The nanobody covered a patch on a Streptomyces helicase associated domain protein formed by two helical segments and the loops that follow them. All structures and binding effects described here were computed rather than measured, however plausible they seem.

Target sequence: MTKSPRKAQQAFQRGLAALTQWVEREGADRSVPRGHGEPIAVHGEAEPVTVKLGICITNTKTRRDKLTTDQLDALRKLGVGWA

Starting nanobody: EVQLVESGGGLVKPGGSLRLSCAASGFTLSISLMAWFRQAPGKEREFVSKIRSSGSTYYADSVKGRFTISRDNAKNSLYLQMNSLRAEDTAVYYCARRHLGEGDDYGIWGQGTLVTVSS

This is the structural model for those sequences.
């Protein structure tokens, strides 16, 4: 089932925020554990939203041909090797 | 744009010293695993030294005690201090950033700087 463009962009931005937060805390030289959930603050939400970051990274790689140049650049800056 | 640029190579006599620099742009060097590699003519590229985001350093046996890797986070730069240089240290030296994760996969490389150790 394909997400709408607006929903897909929201999912990407949440994943990117979670990865950024994780990398800034843990460094880029560790692997994100497969089952890791990363809580992030989301504007308009009273509680942190947990992103399943390990799964999110894998799914984003699988669909990398759907990413914009700007999205790939953001991932590359964080050290994502396939970006 | 993510980029690495090496400098500081040159001609030096055996027993001499050189300091290599690697300027990083487009990413934060201090959160990355950064490394130096070298490639002598006709040989495969080989690992020289790395520094982890934690600051922990590692060296190939052939350079231990003679080479020191360091970084300056304010300048977003990586360095390799090379002392007691030998002819076998002659090579093009590259700095590199390892991809996110724990593999030995390096995705960003500089163009290299030539170090020649000769009488």

Numbering is sequential along each chain rather than by an antibody scheme. At the start, the binder's CDR1 met target V23, A28 and D29, and CDR2 hydrogen-bonded to D29. CDR3 bridged the target's A28–S31 loop and its R76–G81 stretch. Each candidate was a mutation of the running best, initially this nanobody, and was compared with it.

## Candidate 1: R97K

R97K, in CDR3, was predicted to weaken binding greatly. Arginine had hydrogen-bonded to the backbone of target R76. Lysine keeps the charge but is shorter and lacks the guanidinium group, so it may have been unable to make that bond, although no reliable complex was obtained to check this.

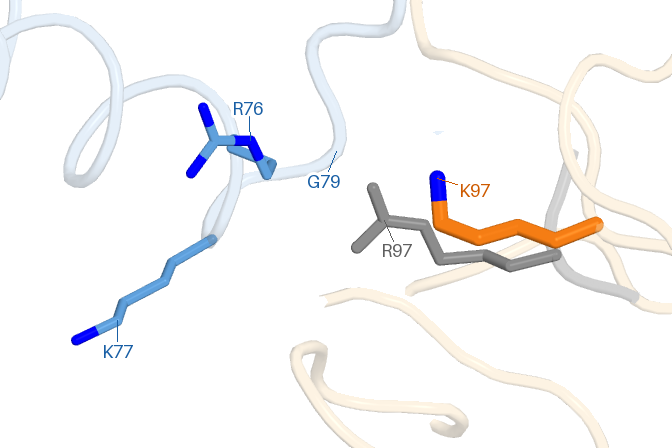
R97K beside target R76, K77 and G79, with the old side chain gray, the new one orange and target residues blue. Dashes in these pictures mark polar contacts in a single prediction; the text goes by what most predictions agree on, which may be fewer bonds.

## Candidate 2: S53Y

In CDR2, S53Y sharply weakened predicted binding. Serine had hydrogen-bonded to target D29 through both its backbone and its hydroxyl. The mutant could not be placed with confidence, so crowding by the much larger tyrosine is only a possible explanation.

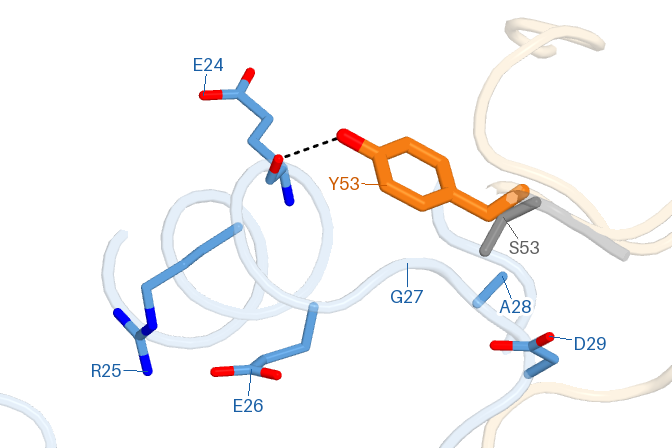
S53Y beside target residues E24 to D29.

## Candidate 3: G101N

A large loss of binding was predicted for G101N in CDR3. Glycine had formed a main-chain hydrogen bond with target A28, a close approach that may be easiest without a side chain. The mutant's position on the target remained uncertain.

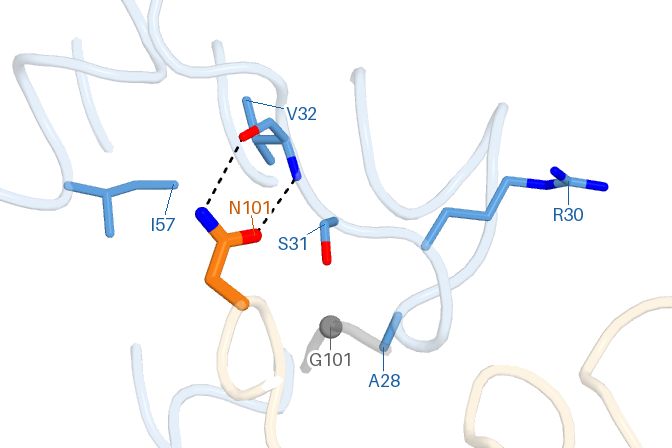
G101N with target A28, R30 and S31.

## Candidate 4: G26D

G26D, in CDR1, was predicted to strengthen binding, and this candidate became the running best. Both glycine and aspartate only grazed target K77, so direct contacts did not explain the gain. Attraction between the new carboxylate and the positively charged lysine may have contributed.

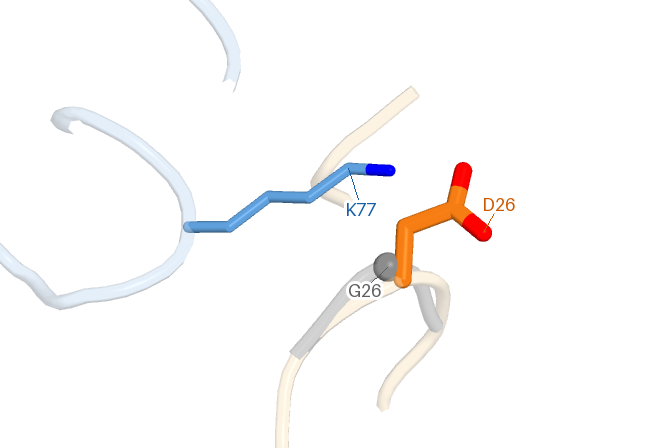
G26D beside target K77.

## Candidate 5: G101E

With G101E, predicted binding weakened. Glutamate made a hydrogen bond to target W82, and binder I31 gained contact with target A28. However, the main-chain bond from position 101 to A28 disappeared, and binder E102 left target R30. The new interactions apparently did not make up for the lost fit along the loop.

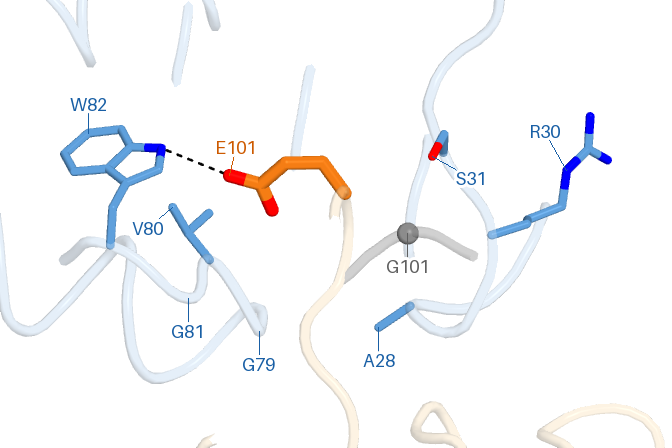
G101E with target A28, R30 and W82.

## Candidate 6: I31W

The CDR1 mutation I31W strengthened predicted binding and was carried forward with G26D. Isoleucine had rested on target V23, whereas tryptophan spread across T20, V23, E24 and L78 and kept the main-chain bond to A28. Its broad ring probably helped by burying surface on both target helices at once.

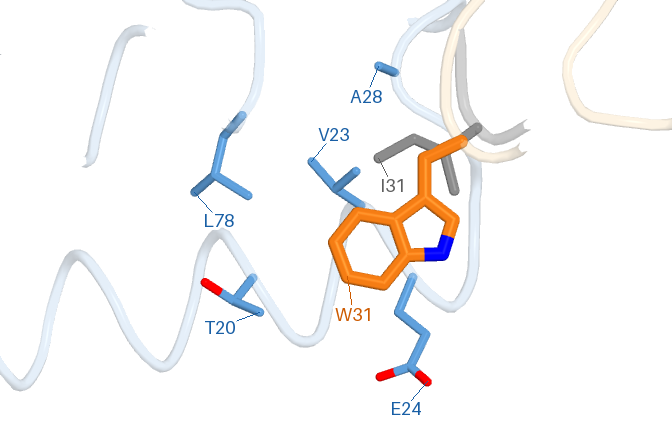
I31W with target T20, V23, E24, A28 and L78.

## Candidate 7: S53N

S53N was predicted to weaken binding severely. Asparagine kept the backbone bond to target D29, touched G27 and hydrogen-bonded to the E26 backbone, while binder G101 gained a main-chain bond with target R30. The side-chain bond to D29 was lost, however, and seems to have mattered more than these additions.

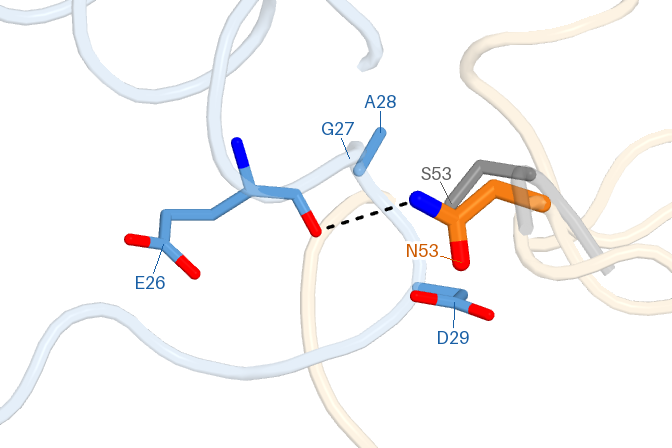
S53N beside target E26, G27, A28 and D29.

## Candidate 8: F27Y

Predicted binding fell steeply with F27Y in CDR1. Phenylalanine had lain against target K77. Tyrosine adds only a hydroxyl, which can be costly to bury without a partner, but the modelled complex was too uncertain to reveal a cause.

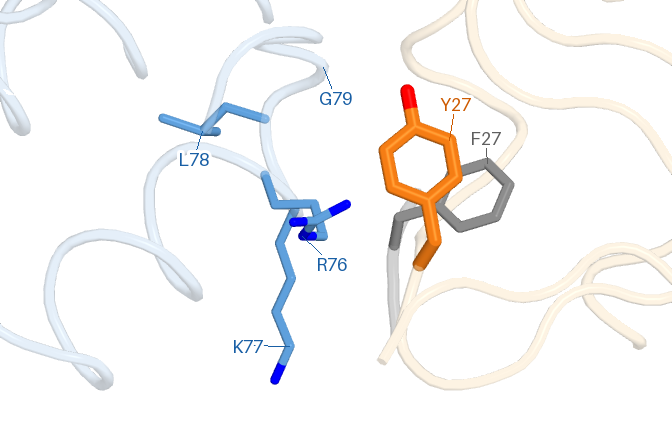
F27Y near target residues R76 to G79.

## Candidate 9: S32L

S32L, also in CDR1, was predicted to weaken binding substantially. Serine had only brushed target A28. Leucine made fuller contact there, but binder L100 lost its contact with target V80. The branched side chain may have disturbed nearby packing for little return, though these changes did not account for so large a loss.

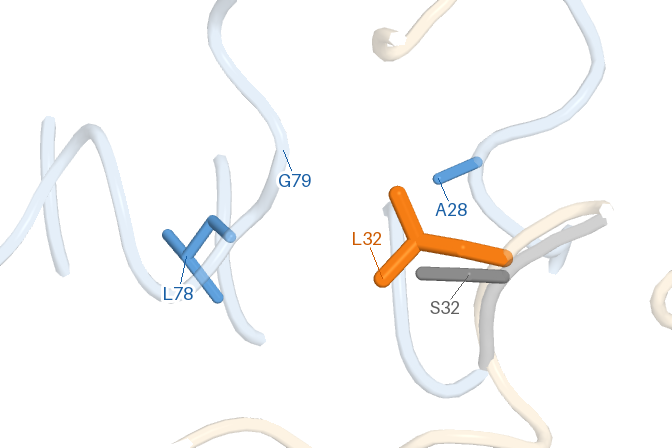
S32L with target A28, L78 and G79.

## Candidate 10: L33K

Much weaker binding was predicted for L33K. The CDR1 leucine had sat against target D29, while lysine scarcely reached A28 or D29 and formed no salt bridge. Binder W31 also lost target T20 and L78, and binder L100 lost target V80, suggesting that leucine supported the surrounding interface in a way a complementary charge could not.

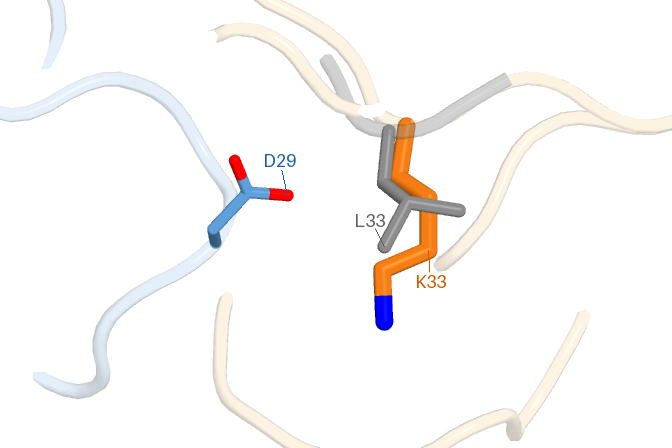
L33K beside target D29.

## Candidate 11: S32F

S32F was predicted to strengthen binding and joined G26D+I31W in the running best. Where serine had skimmed target A28, phenylalanine contacted A28, L78 and G79. Binder R97 gained a hydrogen bond to the target K77 backbone, and binder L100 exchanged target V80 for L19. The flat ring probably succeeded by linking both halves of the site, which leucine had not done.

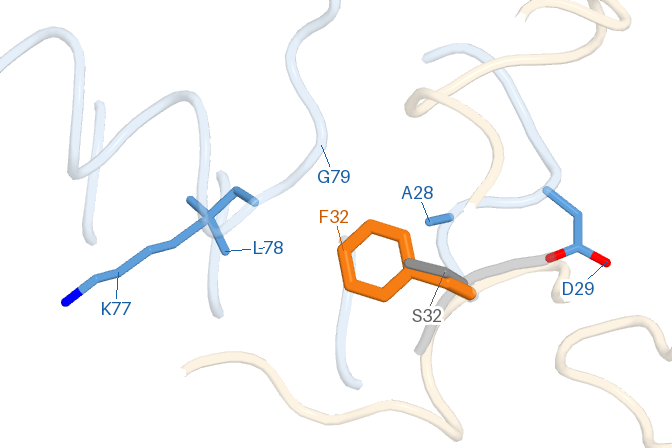
S32F with target A28, K77, L78 and G79.

## Candidate 12: S53T

S53T left predicted binding essentially unchanged, and serine was retained. Threonine preserved both the backbone and side-chain bonds to target D29, consistent with a need for a small hydroxyl residue. Added packing against target G27 and D29, and a bond from the binder E102 backbone to target S31, brought no clear benefit.

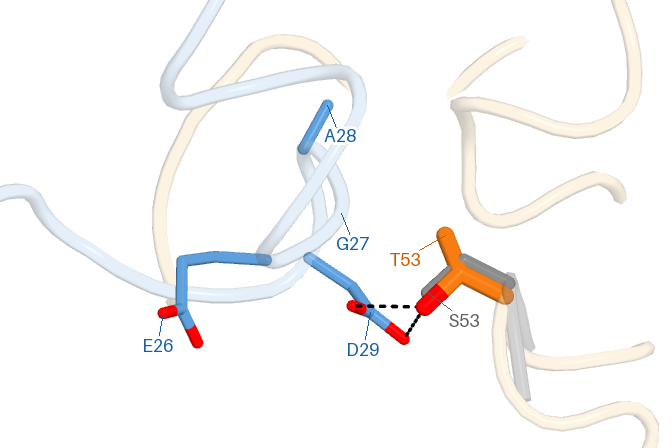
S53T beside target E26, G27, A28 and D29.

## Candidate 13: L100W

In CDR3, L100W greatly weakened predicted binding. Tryptophan kept leucine's contacts with target L19, A28 and G79, reached V32 and I57, and hydrogen-bonded to the R30 backbone. Meanwhile, binder G101 and R97 lost their bonds to target A28 and K77, respectively, and binder W31 lost target T20. The larger ring apparently fitted only by displacing its neighbours.

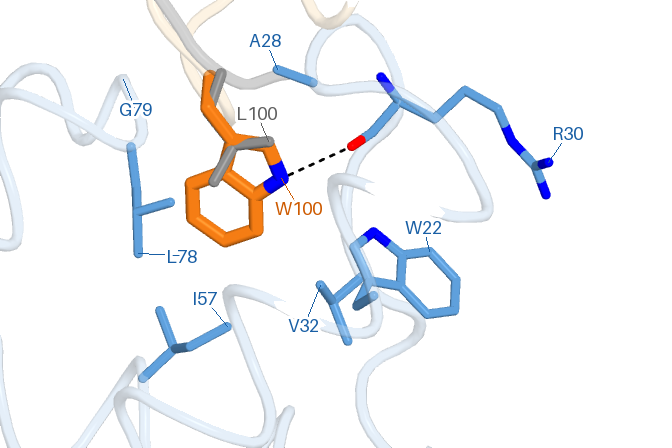
L100W with target A28, R30, V32, I57 and G79.

## Candidate 14: E102W

E102W was predicted to weaken binding. The CDR3 glutamate had leaned on target R30, where opposite charges may have helped, whereas tryptophan found no lasting contact. The hydrogen bond from binder R98 to the target D29 backbone was also lost, although binder R52 gained one to that backbone.

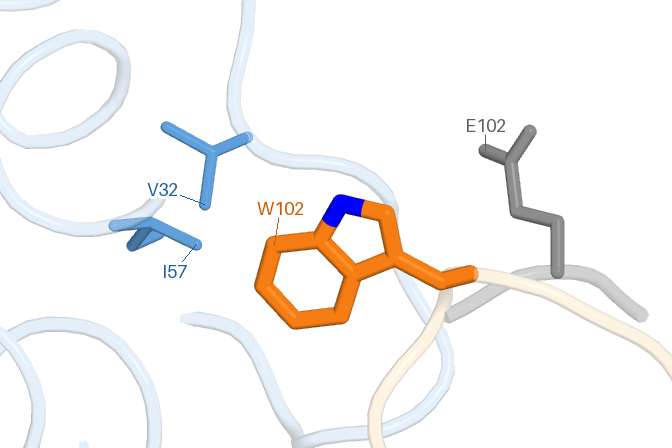
E102W near target V32 and I57, with the old binder overlaid on the new pose.

## Candidate 15: L100T

Weaker binding was predicted for L100T. Threonine retained contact with target A28 and G79, including the main-chain bond to G79, and added a hydrogen bond to the L78 backbone. It no longer reached target L19, and that hydrophobic contact was probably worth more than the polar replacement.

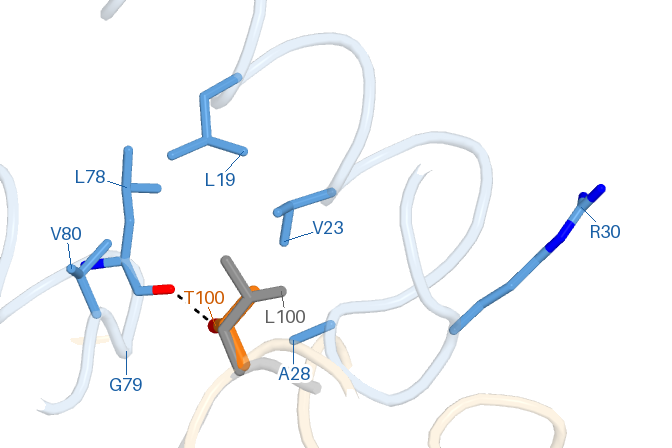
L100T with target L19, A28, L78 and G79.

## Candidate 16: F32N

F32N weakened predicted binding. Asparagine lost the ring's contact with target L78 and only lightly met A28 and G79. Binder R97 gave up its bond to target K77, and binder L100 regained target V80. This reversal of changes seen with S32F supported a role for the ring in organising the nearby interface.

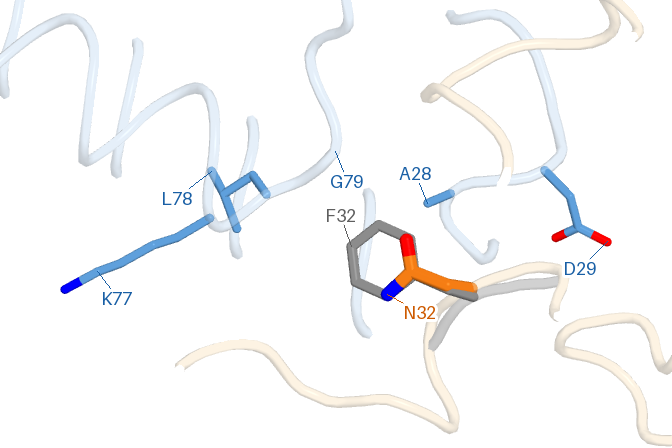
F32N with target A28, K77, L78 and G79.

## The final design and the target's preferences

The overall best was candidate 11, G26D+I31W+S32F. It had a confidently modelled interface and was predicted to bind far more strongly than the starting nanobody.

Final sequence: EVQLVESGGGLVKPGGSLRLSCAASDFTLSWFLMAWFRQAPGKEREFVSKIRSSGSTYYADSVKGRFTISRDNAKNSLYLQMNSLRAEDTAVYYCARRHLGEGDDYGIWGQGTLVTVSS

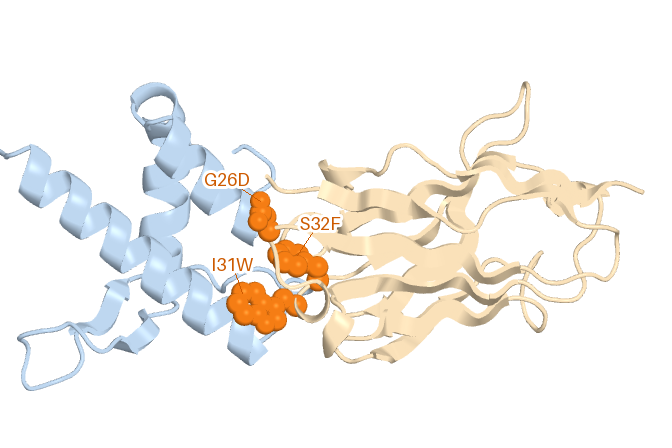
The final complex, with the target pale blue, the binder pale orange and the side chains of G26D+I31W+S32F as orange spheres.

The predictions favored a binder with aromatic packing in CDR1: tryptophan at position 31 across the target helices, and phenylalanine at 32 against target A28, L78 and G79. They also favored aspartate at binder position 26 near target K77, and serine or threonine at 53 to bond with target D29. In CDR3, they favored arginine at 97 for the target R76 and K77 backbone, a medium-sized hydrophobic leucine at 100 reaching target L19, and glycine at 101 for the main-chain bond to target A28.

Binder F27, L33 and E102 each fared better than the one alternative tried. The predictions argued against lysine at binder position 97, tyrosine or asparagine at 53, leucine or asparagine at 32, a side chain at 101, and either a bulky or a small polar residue at 100. Added contacts tended to help only when the existing hydrogen bonds to target A28 and D29 survived.